# Mutating a minibinder against a Nostocaceae DNA-binding response regulator

The target is a DNA-binding response regulator from Nostocaceae.

Target sequence: MTIRVVVIEDQELCRLGIRTAIAQESDMELCGEASCGSEGLELVNSTNPDIVLLDIGLPDINGLEMITRIKKDTSSKVIILSAYSSQNMINEAFACGADSYFLKTTKIESIKNAIRSIYRNEEYLDQAIIKRFLELNHRQSTKIKGKKYNELPTTQEIEILKLIASGCSNKEIANQLFISISTVKSHTGNLFLKLGARDRVNAIIKAQSFGYLEPLPQDWRAIG

Starting binder sequence: PTAEERENSLRLAQRMVKFVFLESDPEMYRLLKRLFDIVMASGDDDRIDDLFAVMFHVLERRLQ

Here is the predicted structure of the unmutated complex.
């Protein structure tokens, strides 16, 4: 089976690059191109492609509206190609139903891998977009609630948490980790602050809620 | 951000976690997937924020 691809992109050189790259692949075919949103919608509806490569910055129709229209009217998967990586644009594109989001500067080989993965209902995302998402959310998270939960336990603090949950005393923890009891108390104190916990029992409960400890039994009724 | 916007960001973070960890660190993926399912079923805004911070942190460390 050949993956049927449509590209909607107003820049001719970008369309040429995409056309050339898809033509090299025996498992893909470019079944249409459009240079604007209105042409693109007609094309998608008439060809019913598997994958739509959509430039969100089209001159005539809002890119988010394009996503919504394509996802409502067809079963096509939508991969965004964009020069834009603002927080609102990334989040809103996915909320509108985008299946992936790539910067136009990303290598075409990654986009072809995305076409294959998304066609198979697998996740494939541009790492540049992931990094941008993390940059934008880091400041927002720290302003709202990040200072309470902004520092995660270190690897050693997780080891100590697991030992606490298994019933180990501070002395036993110190012996197992080859550190002093004083150091265990310091780590435990930092761990409790990071969890928002006031004592050992409360720390275990919080850690289970956050999933730092081994999962509970699958029967949730037995827990609650 | 609205509750809906916050939930959408968490869903996106979970998709990023799946992409980054599913094959490379299946234990991390299973842990984060389990947390996601628990938090989304609860609908607790404080737990949504907590999980977002956890996912954000592990993605940051992996991509560094």

All structures and binding effects described here are computed predictions, not experimental measurements.

## Variant 1: Arg34Phe

Arg34Phe, in the binder's second helix, leaves predicted affinity about the same. The arginine lies against target Trp220, whereas the phenylalanine meets target Leu195 and Tyr212. The binder also shifts, bringing its Ala53 against target Ile144. One set of contacts seems to replace another of similar value, and the starting design remains the reference, the best design so far.

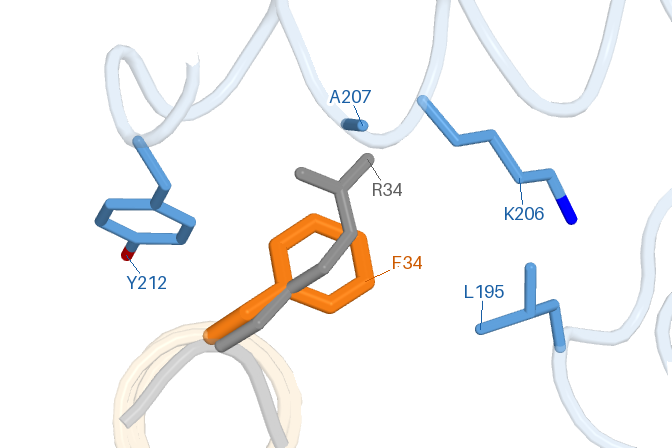
Arg34Phe near target Leu195 and Tyr212, with the old binder overlaid on the new pose, the old side chain gray, the new one orange and target residues blue. These views use one predicted model apiece and draw its polar contacts as dashes; the text follows the consensus of the predictions, so the two can differ.

## Variant 2: Asp50Ile + His57Phe

The predicted effect of Asp50Ile + His57Phe, both in helix 3, is neutral. Binder Asp50 only grazes target Phe210, and His57 has no stable partner. In a shifted pose, Ile50 sits against target Pro153, Lys194 and Leu195, while Phe57 reaches target Ile158. The added contacts do not explain the unchanged result, and neither mutation is kept.

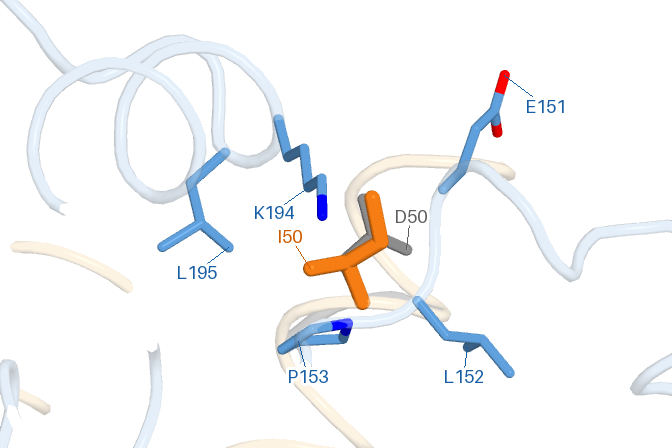
Asp50Ile near target Pro153, Lys194 and Leu195, with the old binder overlaid on the new pose.

## Variant 3: Leu35Arg

With Leu35Arg in helix 2, predicted affinity increases sharply. The leucine rests on target Phe210 and Gly211, while the arginine only brushes Phe210, so local contacts do not account for the gain. The pose changes, and one possibility is that replacing a hydrophobic side chain with a charged one favors a better overall placement. This variant becomes the reference.

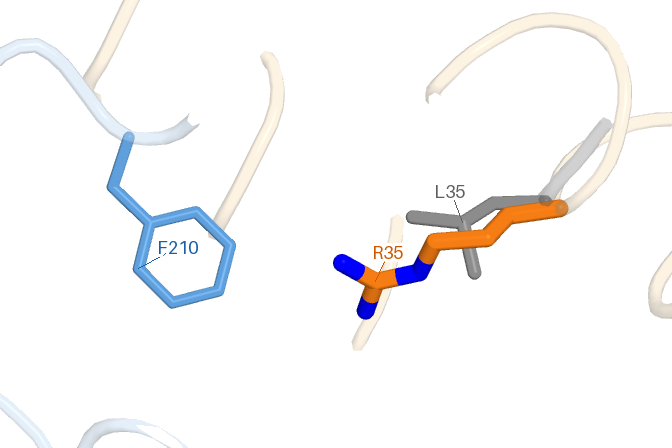
Leu35Arg beside target Phe210, with the old binder overlaid on the new pose.

## Variant 4: Leu31Trp + His57Tyr

Leu31Trp + His57Tyr is predicted to bind worse. Neither original residue holds a lasting contact in the reference. Trp31, in helix 2, lies against target Gly211 and Tyr212 and hydrogen bonds to the Tyr212 backbone, while Tyr57 meets target Leu152. These new contacts leave the loss unexplained, and it cannot be assigned to either mutation alone. Both are dropped.

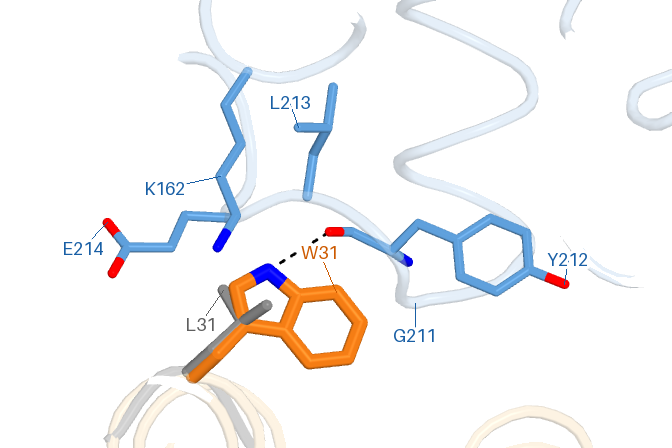
An overlay of Leu31Trp near target Gly211, Tyr212 and Leu213.

## Variant 5: Val58Glu

Val58Glu in helix 3 has a positive predicted effect. The valine makes no consistent contact, but the glutamate lies against target Leu152 and hydrogen bonds to its backbone. Its extra reach and ability to accept a hydrogen bond plausibly help secure this loop. Binder Arg35, Ala53 and Val54 also gain contacts with target Tyr212, Ile144 and Asn150, respectively. Val58Glu joins Leu35Arg in the reference.

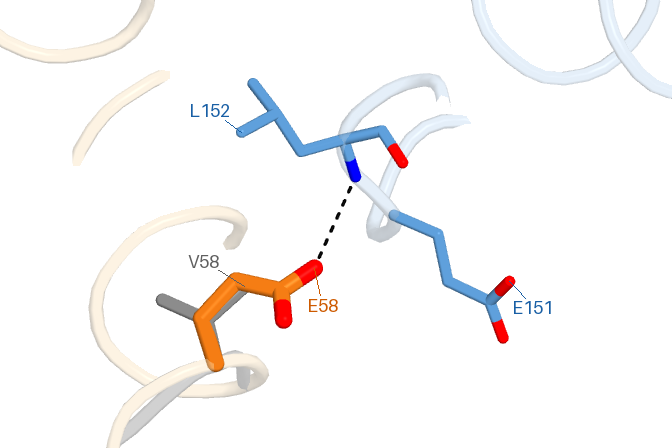
An overlay of Val58Glu beside target Glu151 and Leu152.

## Variant 6: Arg15Pro

Predicted affinity decreases steeply with Arg15Pro in helix 1. The arginine rests against target Phe94, forms a salt bridge with Glu123 and hydrogen bonds to the backbones of Ala98 and Asp99. Proline only skims target Glu123 and Leu125. It offers neither a charge nor a hydrogen bond donor and may also distort the helix, which together could explain the large loss. Arg15 stays.

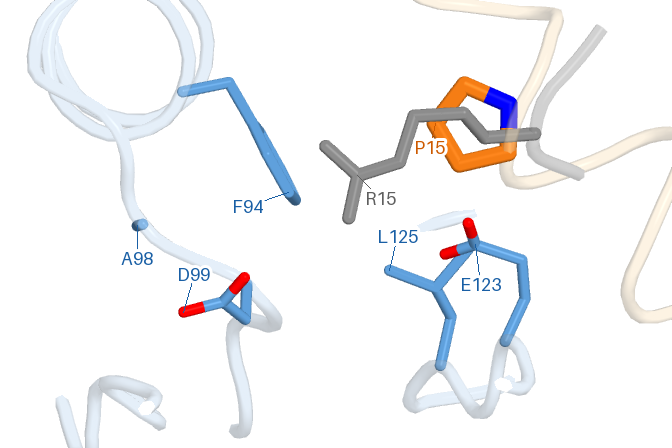
Arg15Pro among target Phe94, Ala98, Asp99, Glu123 and Leu125.

## Variant 7: Phe19Tyr + Leu31Trp

For Phe19Tyr + Leu31Trp, the predicted effect is negative. In helix 1, Tyr19 keeps the phenylalanine's contacts with target Glu123, Tyr124, Leu125 and Ile130, adding a hydrogen bond to the Leu125 backbone.

Binder Leu31 by now touches target Leu152, Ile158 and Tyr212, and tryptophan loses all of these. Nearby binder residues Leu32, Arg34 and Arg35 lose contacts too. This suggests that the bulky ring disturbs the seating of helix 2, although Leu31Trp is not tested alone. The reference is unchanged.

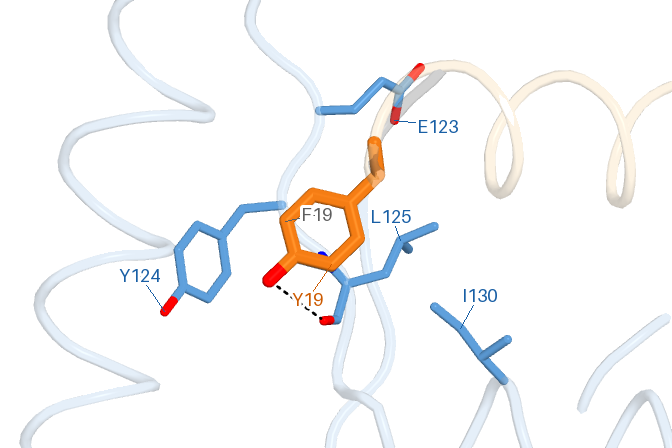
An overlay of Phe19Tyr against target Glu123, Tyr124, Leu125 and Ile130.

## Variant 8: Phe19Tyr + His57Tyr

The binder carrying Phe19Tyr + His57Tyr is predicted to bind worse. Tyr19 keeps the same neighbors, this time without the hydrogen bond. His57 lies against target Asn150 and Glu151 in the reference, whereas Tyr57 only grazes Leu152. Helix 2 also loses its Leu32 contact with target Leu152 and its hydrogen bonds to Gly211 and Tyr212. A looser hold on these loops may be the cause, and the pair is discarded.

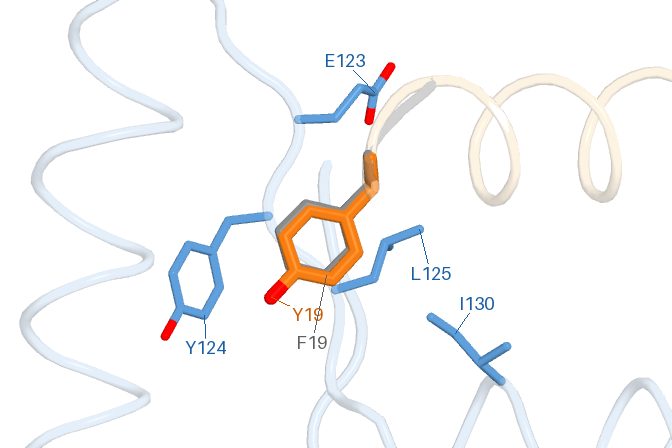
Phe19Tyr in overlay, with target Glu123, Tyr124, Leu125 and Ile130.

## Variant 9: Phe52Gln

Phe52Gln in helix 3 decreases predicted affinity. The phenylalanine covers Phe133 and Asn137 on a target helix. Glutamine hydrogen bonds to Asn137 but gives up the contact between aromatic rings. Binder Phe56 picks up target Phe133 while losing Ser141, and binder Val54 loses target Asn150. A polar bond appears to be a poor substitute for hydrophobic packing here, so Phe52 is retained.

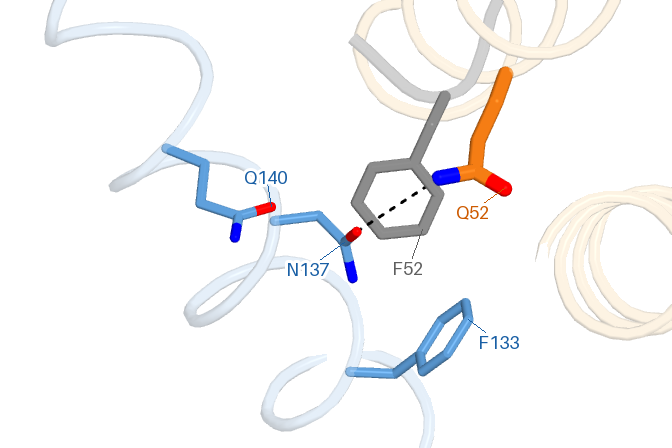
Phe52Gln beside target Phe133, Asn137 and Gln140.

## Variant 10: Glu7Ile + Arg47Glu

Glu7Ile + Arg47Glu is predicted to bind better. Neither position 7 in helix 1 nor position 47 in helix 3 has a persistent target contact before or after, so contacts offer no explanation. An effect on the binder's own fold or charge distribution is possible. Both mutations enter the reference, with their separate contributions unknown.

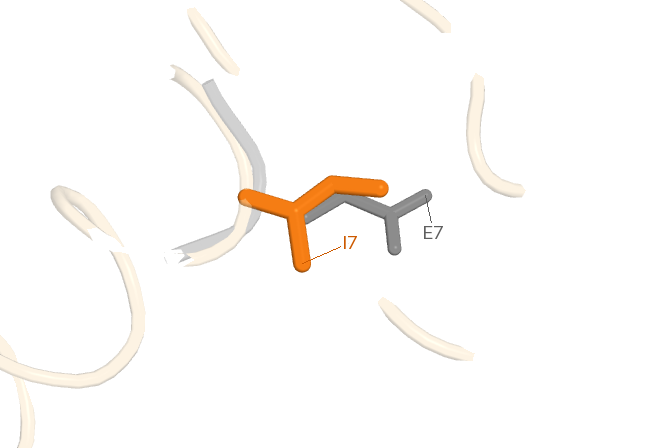
Glu7Ile, with no target residue close enough to be drawn.

## Variant 11: Phe19Tyr

On its own, Phe19Tyr makes no appreciable difference to predicted affinity. Either ring sits against target Glu123, Tyr124, Leu125 and Ile130, and tyrosine adds the hydrogen bond to the Leu125 backbone. That bond may only repay the cost of taking the hydroxyl out of water. The result hints that the partner mutations drive the losses in variants 7 and 8, though the background now differs. Phe19 stays.

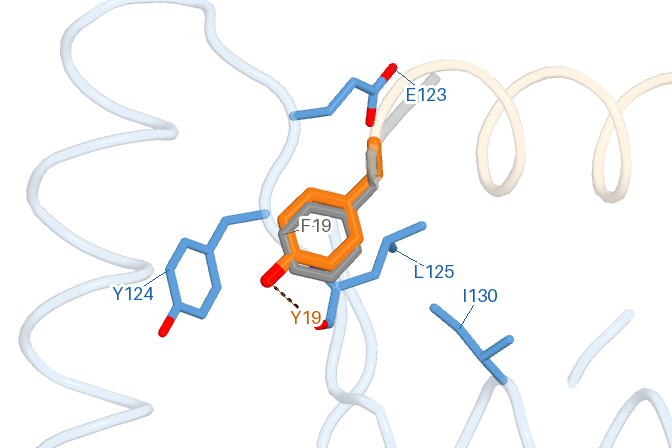
Phe19Tyr against target Glu123, Tyr124, Leu125 and Ile130.

## Variant 12: Val54Ile + Phe56Ile + His57Tyr

Predicted affinity increases with Val54Ile + Phe56Ile + His57Tyr, all in helix 3. Ile54 keeps the valine's contacts with target Asn150 and Leu152. Ile56 retains target Leu134, Asn137 and Ser141 while exchanging His138 for Phe133. Tyr57 leaves target Asn150, lies against Ile144 and Glu151, and hydrogen bonds to Glu151.

Binder Glu60 also gains a contact with target Leu134 and hydrogen bonds to His138 and Ser141, while a few contacts disappear, including Glu58's backbone hydrogen bond. Since His57Tyr appears in two earlier losing variants, its fit may depend on its neighbors, but no single mutation can be credited. All three are carried forward.

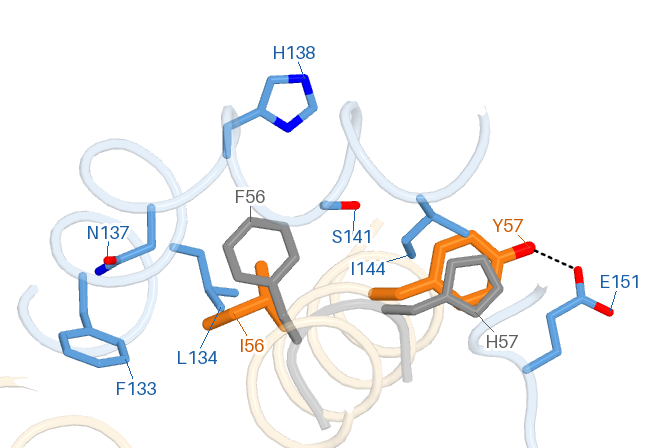
Phe56Ile and His57Tyr with target Phe133, Leu134, Asn137, Ser141, Ile144 and Glu151.

## Variant 13: Arg35Met + Asp50Leu + Ala53Tyr

Arg35Met + Asp50Leu + Ala53Tyr has a negative predicted effect. Met35 and Leu50 both settle against target Phe210, where their predecessors make little or no contact. However, Ala53 fits against target Gln140 and Ile144, and tyrosine finds no stable partner. Binder Leu32, Phe52 and Ile56 lose contacts as well. The ring may be too large for the space between the helices, though the other mutations could contribute. None is kept.

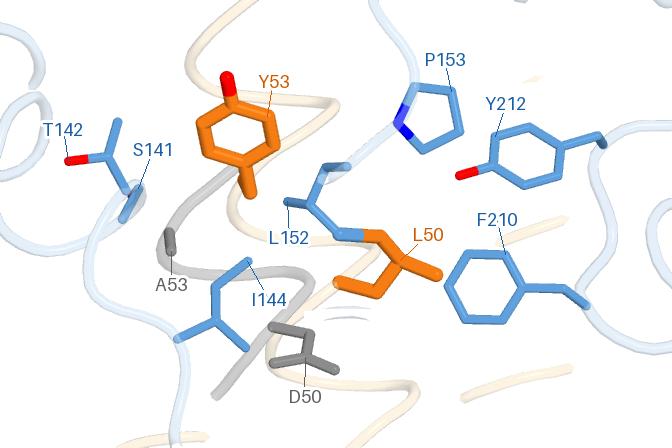
Ala53Tyr and Asp50Leu with target Ser141, Ile144, Leu152 and Phe210.

## Variant 14: Phe19Tyr

Added to the updated reference, Phe19Tyr is again predicted to bind about equally well. The ring keeps its usual partners, and the hydrogen bond to the backbone of target Leu125 returns. The packing common to both residues seems to matter more than the hydroxyl, and the reference keeps phenylalanine.

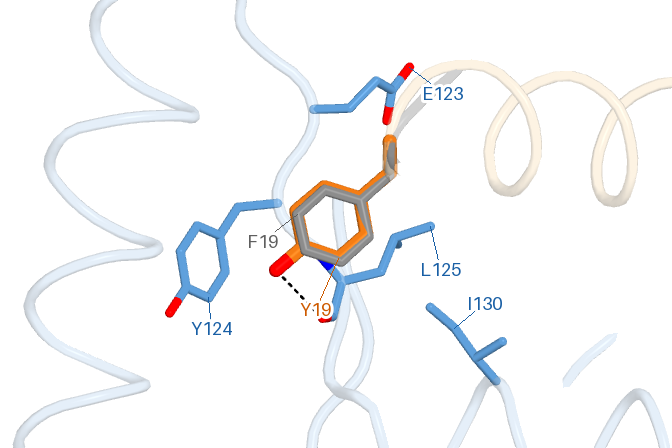
Phe19Tyr beside target Glu123, Tyr124, Leu125 and Ile130.

## Variant 15: Phe19Tyr + Arg35Gln + Ile54Val

With Phe19Tyr + Arg35Gln + Ile54Val, predicted affinity decreases. Tyr19 behaves as in the previous variant. Gln35 loses the arginine's glancing contacts with target Leu152, Phe210 and Tyr212, and position 54 moves from target Asn150 and Leu152 to Ile144 and Tyr149. The pose shifts, costing binder Leu31, Leu32 and Arg34 contacts. Because Phe19Tyr alone is neutral, one or both of the other mutations are the likelier cause. The reference stands.

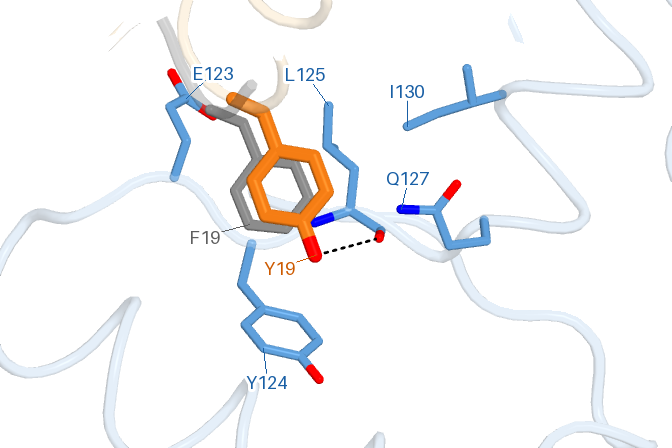
An overlay of Phe19Tyr near target Glu123, Tyr124, Leu125, Gln127 and Ile130.

## The final design and what the predictions favor

The best design is variant 12, carrying Glu7Ile + Leu35Arg + Arg47Glu + Val54Ile + Phe56Ile + His57Tyr + Val58Glu. It is predicted to bind far better than the start, and its interface is modelled with confidence.

Final binder sequence: PTAEERINSLRLAQRMVKFVFLESDPEMYRLLKRRFDIVMASGDDDEIDDLFAIMIYELERRLQ

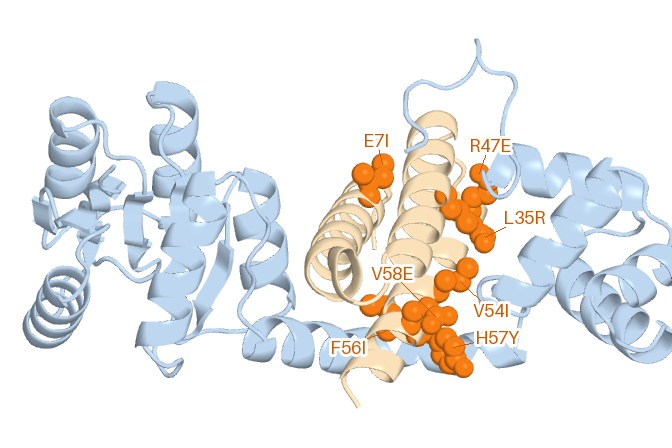
The final complex, with the target pale blue, the binder pale orange and side chains that differ from the start as orange spheres.

On binder helix 1, the predictions favor arginine at 15 to pair with target Glu123 and nearby backbone groups, and either phenylalanine or tyrosine at 19. Binder Leu12 and Met16, neither of them varied, cover the hydrophobic surface formed by target Phe94, Leu125, Ile130 and Phe133.

On helix 3, they favor hydrophobic Phe52 and Ile56 and a small Ala53 facing the target helix from Phe133 to Ile144, where binder Glu60 adds hydrogen bonds. Ile54 and Tyr57, supported only in combination with Ile56, engage the target loop from Asn150 to Leu152. Glutamate is preferred to valine at 58, and the Ile7 and Glu47 pair helps without steady contact. On helix 2, arginine is strongly preferred to leucine at 35, despite hardly touching the target.

The predictions argue against proline at 15 and glutamine at 52 and, less certainly because they come only in combinations, bulky rings at 31 and 53. Extra contacts alone do not reliably raise predicted affinity, and several losing variants gain one locally while loosening helix 2 from the target loops.